The target is a flagellar hook-associated protein 2 C-terminal domain-containing protein from Roseburia: MSGFSVANNITLRSYYATYRAFTTKSTRSSATTNQLNYADAQALRRAVRKLDDFDFETADKDDISSHVRAFIDTYNYTMDSAKSSTNSYATSTYKNLKNLASKYSKDLENIGIKENSSGYLTLSSSAVENISGSRFKSLLNKDSKFMKQLTTYAKRMANNIDYYA

The starting design is a helical minibinder of 81 residues: QSLSGRSRAEIERELMEIYDEAVRLAVSEGLSPEQAEDLIADAMSEALDNSEFFGLLDGIDREELKERLREKIAEAVARLN

Predicted structure:
Amino acid sequence: MSGFSVANNITLRSYYATYRAFTTKSTRSSATTNQLNYADAQALRRAVRKLDDFDFETADKDDISSHVRAFIDTYNYTMDSAKSSTNSYATSTYKNLKNLASKYSKDLENIGIKENSSGYLTLSSSAVENISGSRFKSLLNKDSKFMKQLTTYAKRMANNIDYYA
Amino acid sequence: QSLSGRSRAEIERELMEIYDEAVRLAVSEGLSPEQAEDLIADAMSEALDNSEFFGLLDGIDREELKERLREKIAEAVARLN
Repeated sequence: MSGFSVANNITLRSYYATYRAFTTKSTRSSATTNQLNYADAQALRRAVRKLDDFDFETADKDDISSHVRAFIDTYNYTMDSAKSSTNSYATSTYKNLKNLASKYSKDLENIGIKENSSGYLTLSSSAVENISGSRFKSLLNKDSKFMKQLTTYAKRMANNIDYYA
Repeated sequence: QSLSGRSRAEIERELMEIYDEAVRLAVSEGLSPEQAEDLIADAMSEALDNSEFFGLLDGIDREELKERLREKIAEAVARLN
């Protein structure tokens, strides 16, 4: 795992839940593409629900950073496994997520999240220190247009992947 | 408590089977699909965090894990009523 977030992120593991082994590079490299596609899509759906339940307004900044970084890691993992898939729902999800991040790039930047040219996300740690919890909440909730579309894409992918194949 | 030499893939498949069955049960008891998925995922993650991943399946039989999940389902159903 080469992301700026680390494999030992407790929040990332909670998004992956029963699939938490797939948060490590070695396990991901030995998993089937279907296993990764399914686990990543389900983790992304759970990340949205966990962020919606998260009390951004009373949490300290380390907790905010952990949750936002875990979301970013889950998003980037989903991009990776979807891009690598031969399943058309997964490759379509890769394209849709990339377009989604581009469409909402200004909203993401408003909460310190940068998109690179390939559509992958990173979080500025100084932005977390300077951005109110209510600003994170305004985008990172299940009812925002961004999160609704993201959930739709993740659900579509998960529903069309045979984990057992 | 026993230990197993089962591969990572075999253990992940067993966990997925337990998850699917528990979600189906939670839905049959009245939870929405999303409520069921989150409830079971949270409960299994908690169980796995309290024990080493491989050790839980080898040291706590599948029926004990399923029983823990049933308890969580009953608890959630009670909160709906």

The site on the target includes helical residues such as R13, R20, Y38, R45, R46, R49 and K155, and loop residues A17, T18, Y19, Y163 and Y164. All structures and outcomes here are computed, and none of these binders has been made or assayed.

Round 1 changes the binder's Y to N at position 19, in helix 1, and S to A at position 45, in helix 2. The starting design has no reliable placement on the target, so neither old residue has known partners. The variant scores far above it and becomes the running best. N19 hydrogen-bonds to target T18 and Y19, while A45 rests against target A17. Compact side chains may let both helices approach this loop.

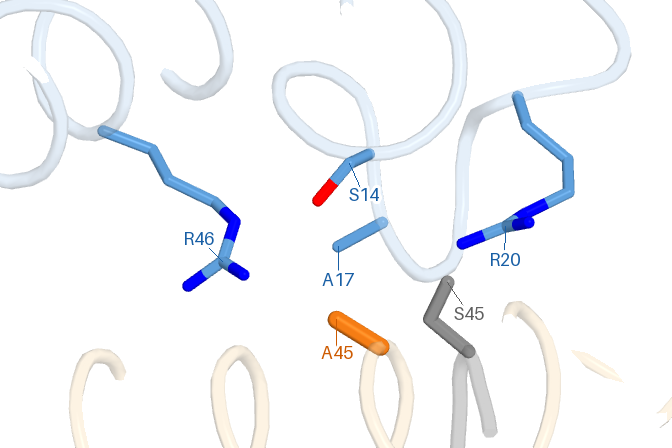
S to A at position 45 near target S14, A17, R20 and R46, with the old side chain gray, the new one orange and target residues blue. Each close-up shows one of several predicted models, with close polar atoms joined by dashes; the text follows the consensus of the predictions, so the two can differ.

Round 2 makes E to D at position 12, N to Y at 19 and A to E at 45. The old residues touch target A21, the T18–Y19 pair and A17, respectively. This design scores far below the running best and cannot be docked with confidence. Tyrosine may be too bulky for the asparagine's place, and glutamate probably fits poorly against an alanine methyl group.

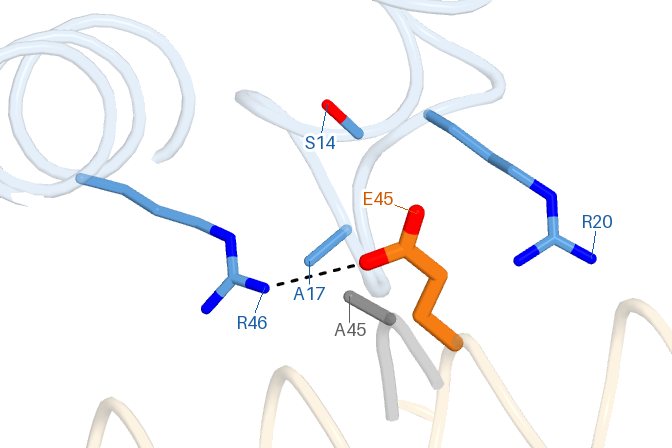
A to E at position 45, with target S14, A17, R20 and R46.

Round 3 combines E to D at position 12, E to A at 17 and D to L at 42. E12 lies against target A21, E17 grazes target Y164, and D42 forms salt bridges with target R46 and R49. The result scores far below the running best, with no dependable binding mode. Leucine cannot pair with arginine's charge, a plausible cause.

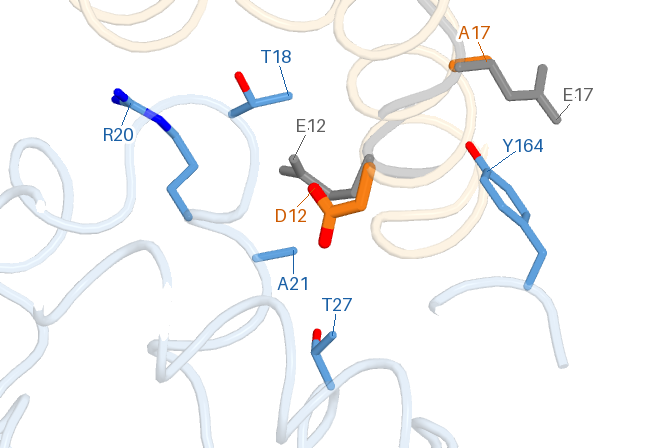
E to D at position 12 and E to A at 17, overlaid on the earlier pose near target A21 and Y164.

In round 4, the mutations are E to Q at position 17, which brushes target Y164, and E to K at 37, which hydrogen-bonds to target Y38 and Q42. The pair scores far below the running best, and placement becomes uncertain. Lysine brings positive charge near target R45 and may be repelled.

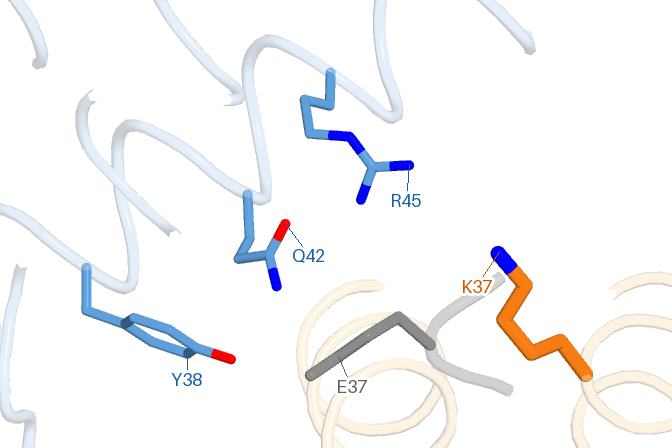
E to K at position 37, overlaid on the earlier pose beside target Y38, Q42 and R45.

Round 5 tries N to T at position 19, E to S at 37 and D to E at 38. N19 and E37 make the hydrogen bonds already described, and D38 pairs with target R45 and R49. Scoring far below the running best, the variant has no clear docking position. All the replacements are polar, so reach and shape may matter as well as polarity.

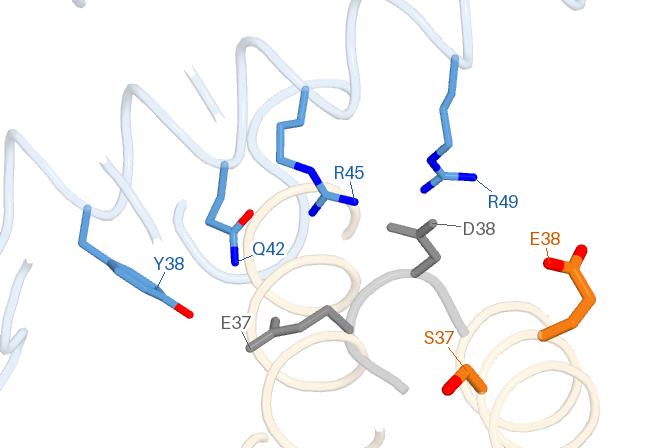
D to E at position 38 and E to S at 37, overlaid on the earlier pose with target Y38, Q42, R45 and R49.

Round 6 changes M to F at position 16, which sits against target Y19, F22 and Y163, and E to D at 34, which forms salt bridges with target R45 and K155. This variant scores above the running best and replaces it. F16 contacts target Y19 and Y163, while D34 touches target K155 without the salt bridges. Binder D20 also loses a hydrogen bond to target Y164. An aromatic ring among tyrosines may outweigh these losses.

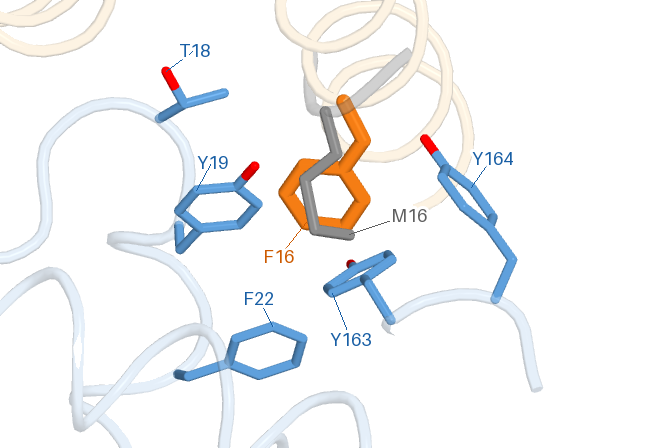
M to F at position 16, among target T18, Y19, F22, Y163 and Y164.

Round 7 makes D to L at position 20 and, in helix 3, K to R at 66. Neither old residue holds a consistent target contact. The design scores far below the running best and loses its defined placement. No lost contact explains this, though leucine may be ill suited to the nearby target tyrosine hydroxyls.

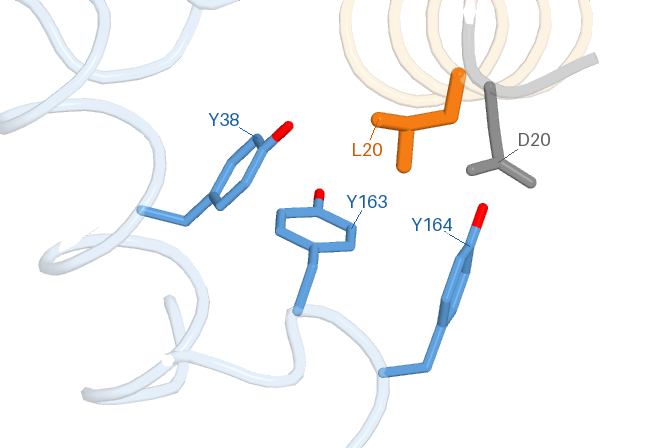
D to L at position 20, near target Y38, Y163 and Y164.

For round 8, the mutations are E to P at position 37 and A to R at 41. E37 now only skims target Y38, Q42 and R45, and A41 lightly touches target A17 and R46. Together they score far below the running best, leaving the complex ill defined. Proline may disrupt helix 2, and arginine adds bulk and charge beside target arginines.

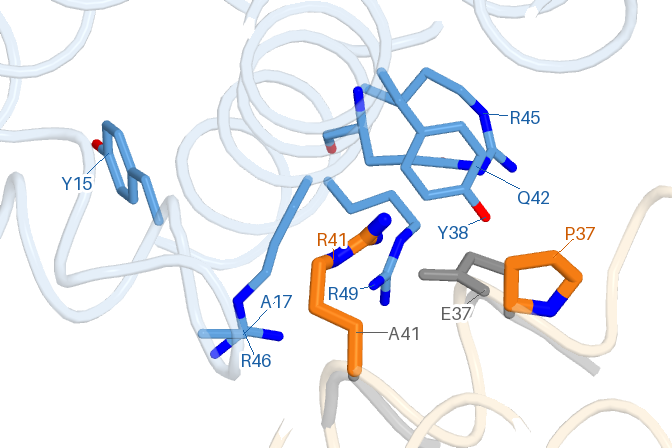
A to R at position 41 and E to P at 37, overlaid on the earlier pose near target A17, Y38, Q42, R45 and R46.

Round 9 brings D to I at position 20, D to G at 38 and A to M at 41. D20 has no regular partner, D38 pairs with target R45 and R49, and A41 just reaches target A17 and R46. The variant scores far below the running best, without a trustworthy pose. Glycine removes the acid and tends to loosen helices, while methionine, like arginine, may crowd position 41.

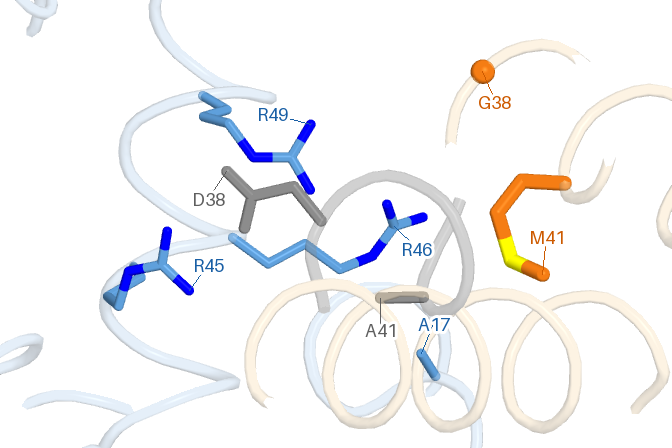
D to G at position 38 and A to M at 41, overlaid on the earlier pose with target A17, R45, R46 and R49.

Round 10 changes D to E at position 34, E to P at 37 and L to Q at 48. D34 touches target K155, E37 grazes the region around target Q42, and L48 lies along target R20. These mutations score far below the running best, and docking is unresolved. E34 was tolerated earlier, so the proline or the loss of leucine's nonpolar surface is the likelier cause.

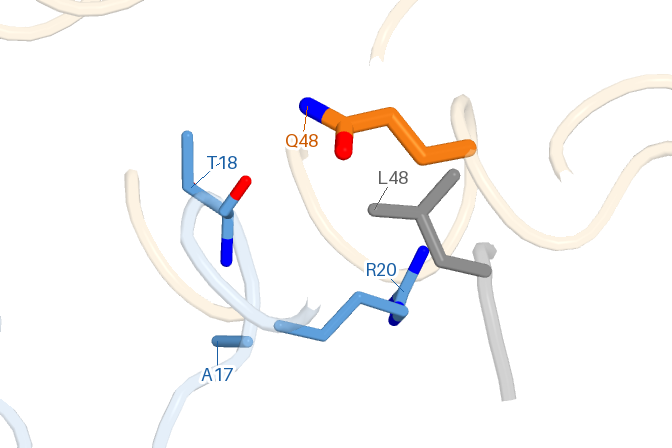
L to Q at position 48, beside target A17, T18 and R20.

Round 11 makes R to Q at position 8, D to Q at 20 and, in a loop, G to L at 59. None of the old residues has a lasting target contact. The design scores above the running best and is carried forward. Q8 hydrogen-bonds to target T27 and Q20 to target Y38, while L59 makes no stable contact. Binder E12 also gains contact with target F22. Glutamine's long, neutral amide plausibly suits these hydroxyl partners.

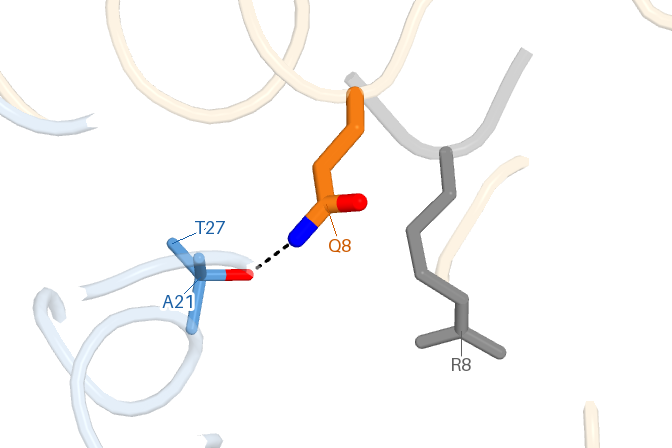
R to Q at position 8, near target A21 and T27.

Round 12 tries L to T at position 15, D to E at 42 and D to N at 49. L15 brushes target T18, D42 pairs with target R46 and R49, and D49 bonds to target S14 and R20. The combination scores far below the running best and finds no convincing orientation. Asparagine cannot keep the salt bridge to target R20, and glutamate may misplace the charge at 42.

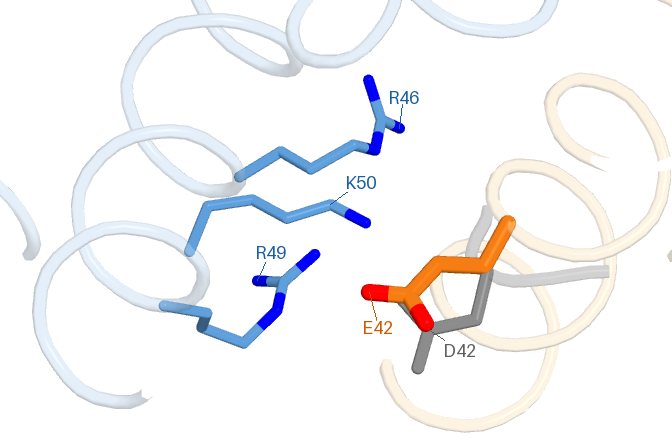
D to E at position 42, with target R46, R49 and K50.

In round 13, the mutations are F to V at position 16, now nestled among target Y19, Y38, Y163 and Y164, and L to E at 48, next to target R20. The variant scores far below the running best, its position uncertain. Valine probably underfills the tyrosine cluster. Position 48 may need nonpolar contact with the arginine's stem more than an opposite charge.

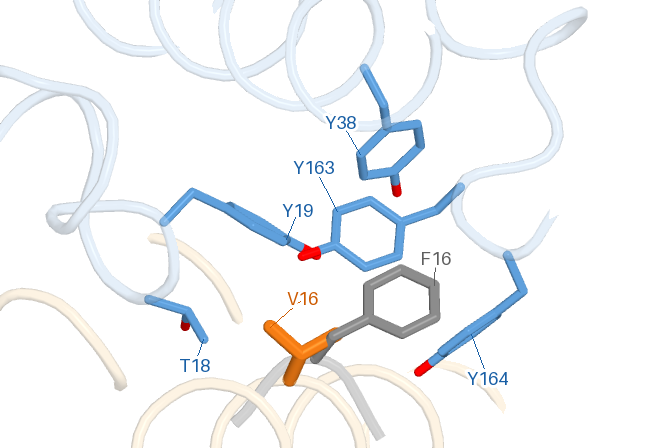
F to V at position 16, among target T18, Y19, Y38, Y163 and Y164.

Round 14 combines D to E at position 42, M to S at 44 and E to Q at 52. D42 pairs with target R46 and R49, M44 rests on target T18, and E52 has no steady partner. This design scores far below the running best. The binder shifts: S44 hydrogen-bonds to target T18, Q52 grazes target R20, and binder E37 and D38 gain contacts. However, E42 holds no salt bridge, and binder R13 and E17 release target Y164. The longer acid may not fit the geometry that aspartate does.

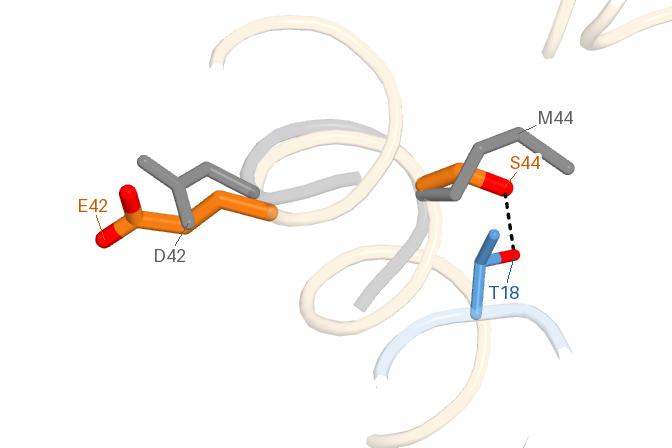
D to E at position 42 and M to S at 44, with the old binder overlaid on the new pose and target T18 drawn.

Round 15 changes A to I at position 47, N to A at 50 and S to A at 51, all in helix 2 and without persistent target contacts. The variant scores above the running best and takes its place. The new residues do not engage the target either, but binder D49 settles against target S14. Alanine favors helices more than asparagine or serine does, so a steadier helix 2 is a possible explanation.

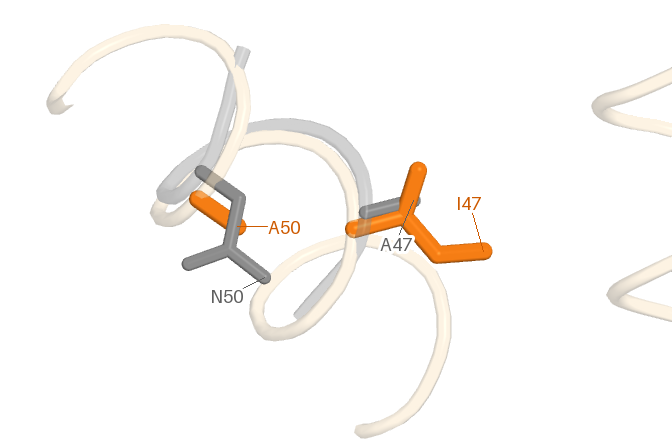
A to I at position 47 and N to A at 50, with no target residue close enough to draw.

Round 16 makes R to E at position 13, F to L at 16 and L to V at 48. Binder R13 leans on target Y164, F16 occupies the tyrosine cluster, and L48 touches target R20. The result scores far below the running best. E13 has no stable partner, L16 reaches only target T18 and Y19, and V48 still touches target R20. Binder E12 gains a salt bridge to target R13, but E17 and Q20 lose their hydrogen bonds to target Y164 and Y38. Helix 1 seems to lose much of its hold on the tyrosines.

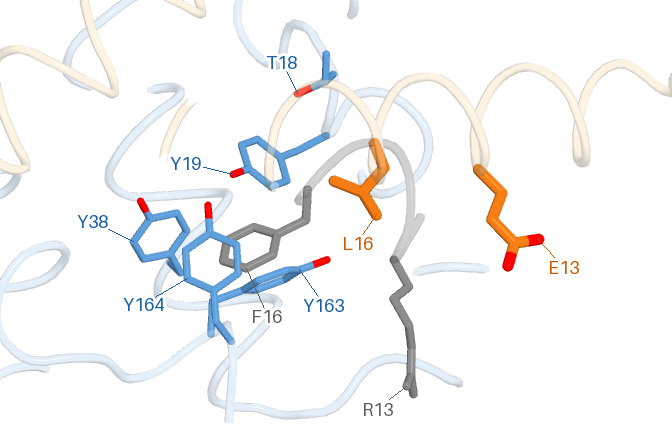
F to L at position 16 and R to E at 13, near target T18, Y19, Y38, Y163 and Y164.

The best design overall comes from round 15, carries the mutations of rounds 1, 6 and 11 as well, and scores far above the start, with a confidently predicted interface: QSLSGRSQAEIERELFEINQEAVRLAVSEGLSPDQAEDLIADAMAEILDAAEFFGLLDLIDREELKERLREKIAEAVARLN

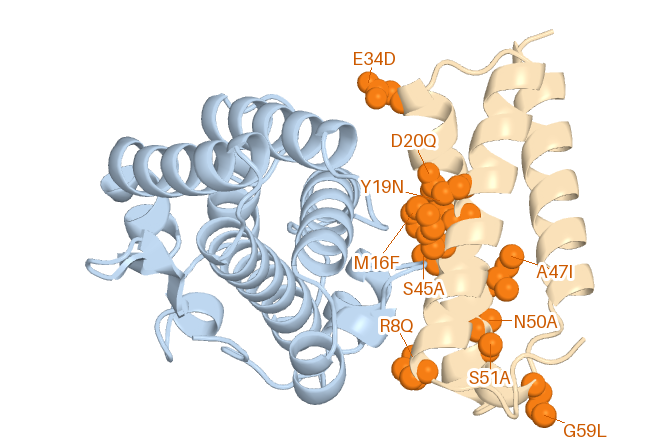
The final complex, with the target pale blue, the binder pale orange and side chains that differ from the start as orange spheres.

Every round changes several residues, so preferences at single positions remain inferences. On binder helix 1, the predictions favor phenylalanine at 16 among the target tyrosines, with R13 and E17 against target Y164. They also favor amides at 19 and 20 to hydrogen-bond with target T18 and Y38, and E12 against target A21 and F22.

On helix 2, they favor acids facing the target's positive charges: D34 for R45 and K155, D38 and D42 for the R45, R46 and R49 patch, D49 for R20, and E52 for R13 and R20. Binder E37 hydrogen-bonds to target Q42. Alanines at 41 and 45 leave room near target A17, while M44 and L48 supply nonpolar surface for target T18 and R20. The predictions disfavor proline or glycine in this helix, positive charge at 37 or 41, longer acids at 38 or 42, polar residues at 48, nonpolar residues at 20, and small aliphatic side chains at 16.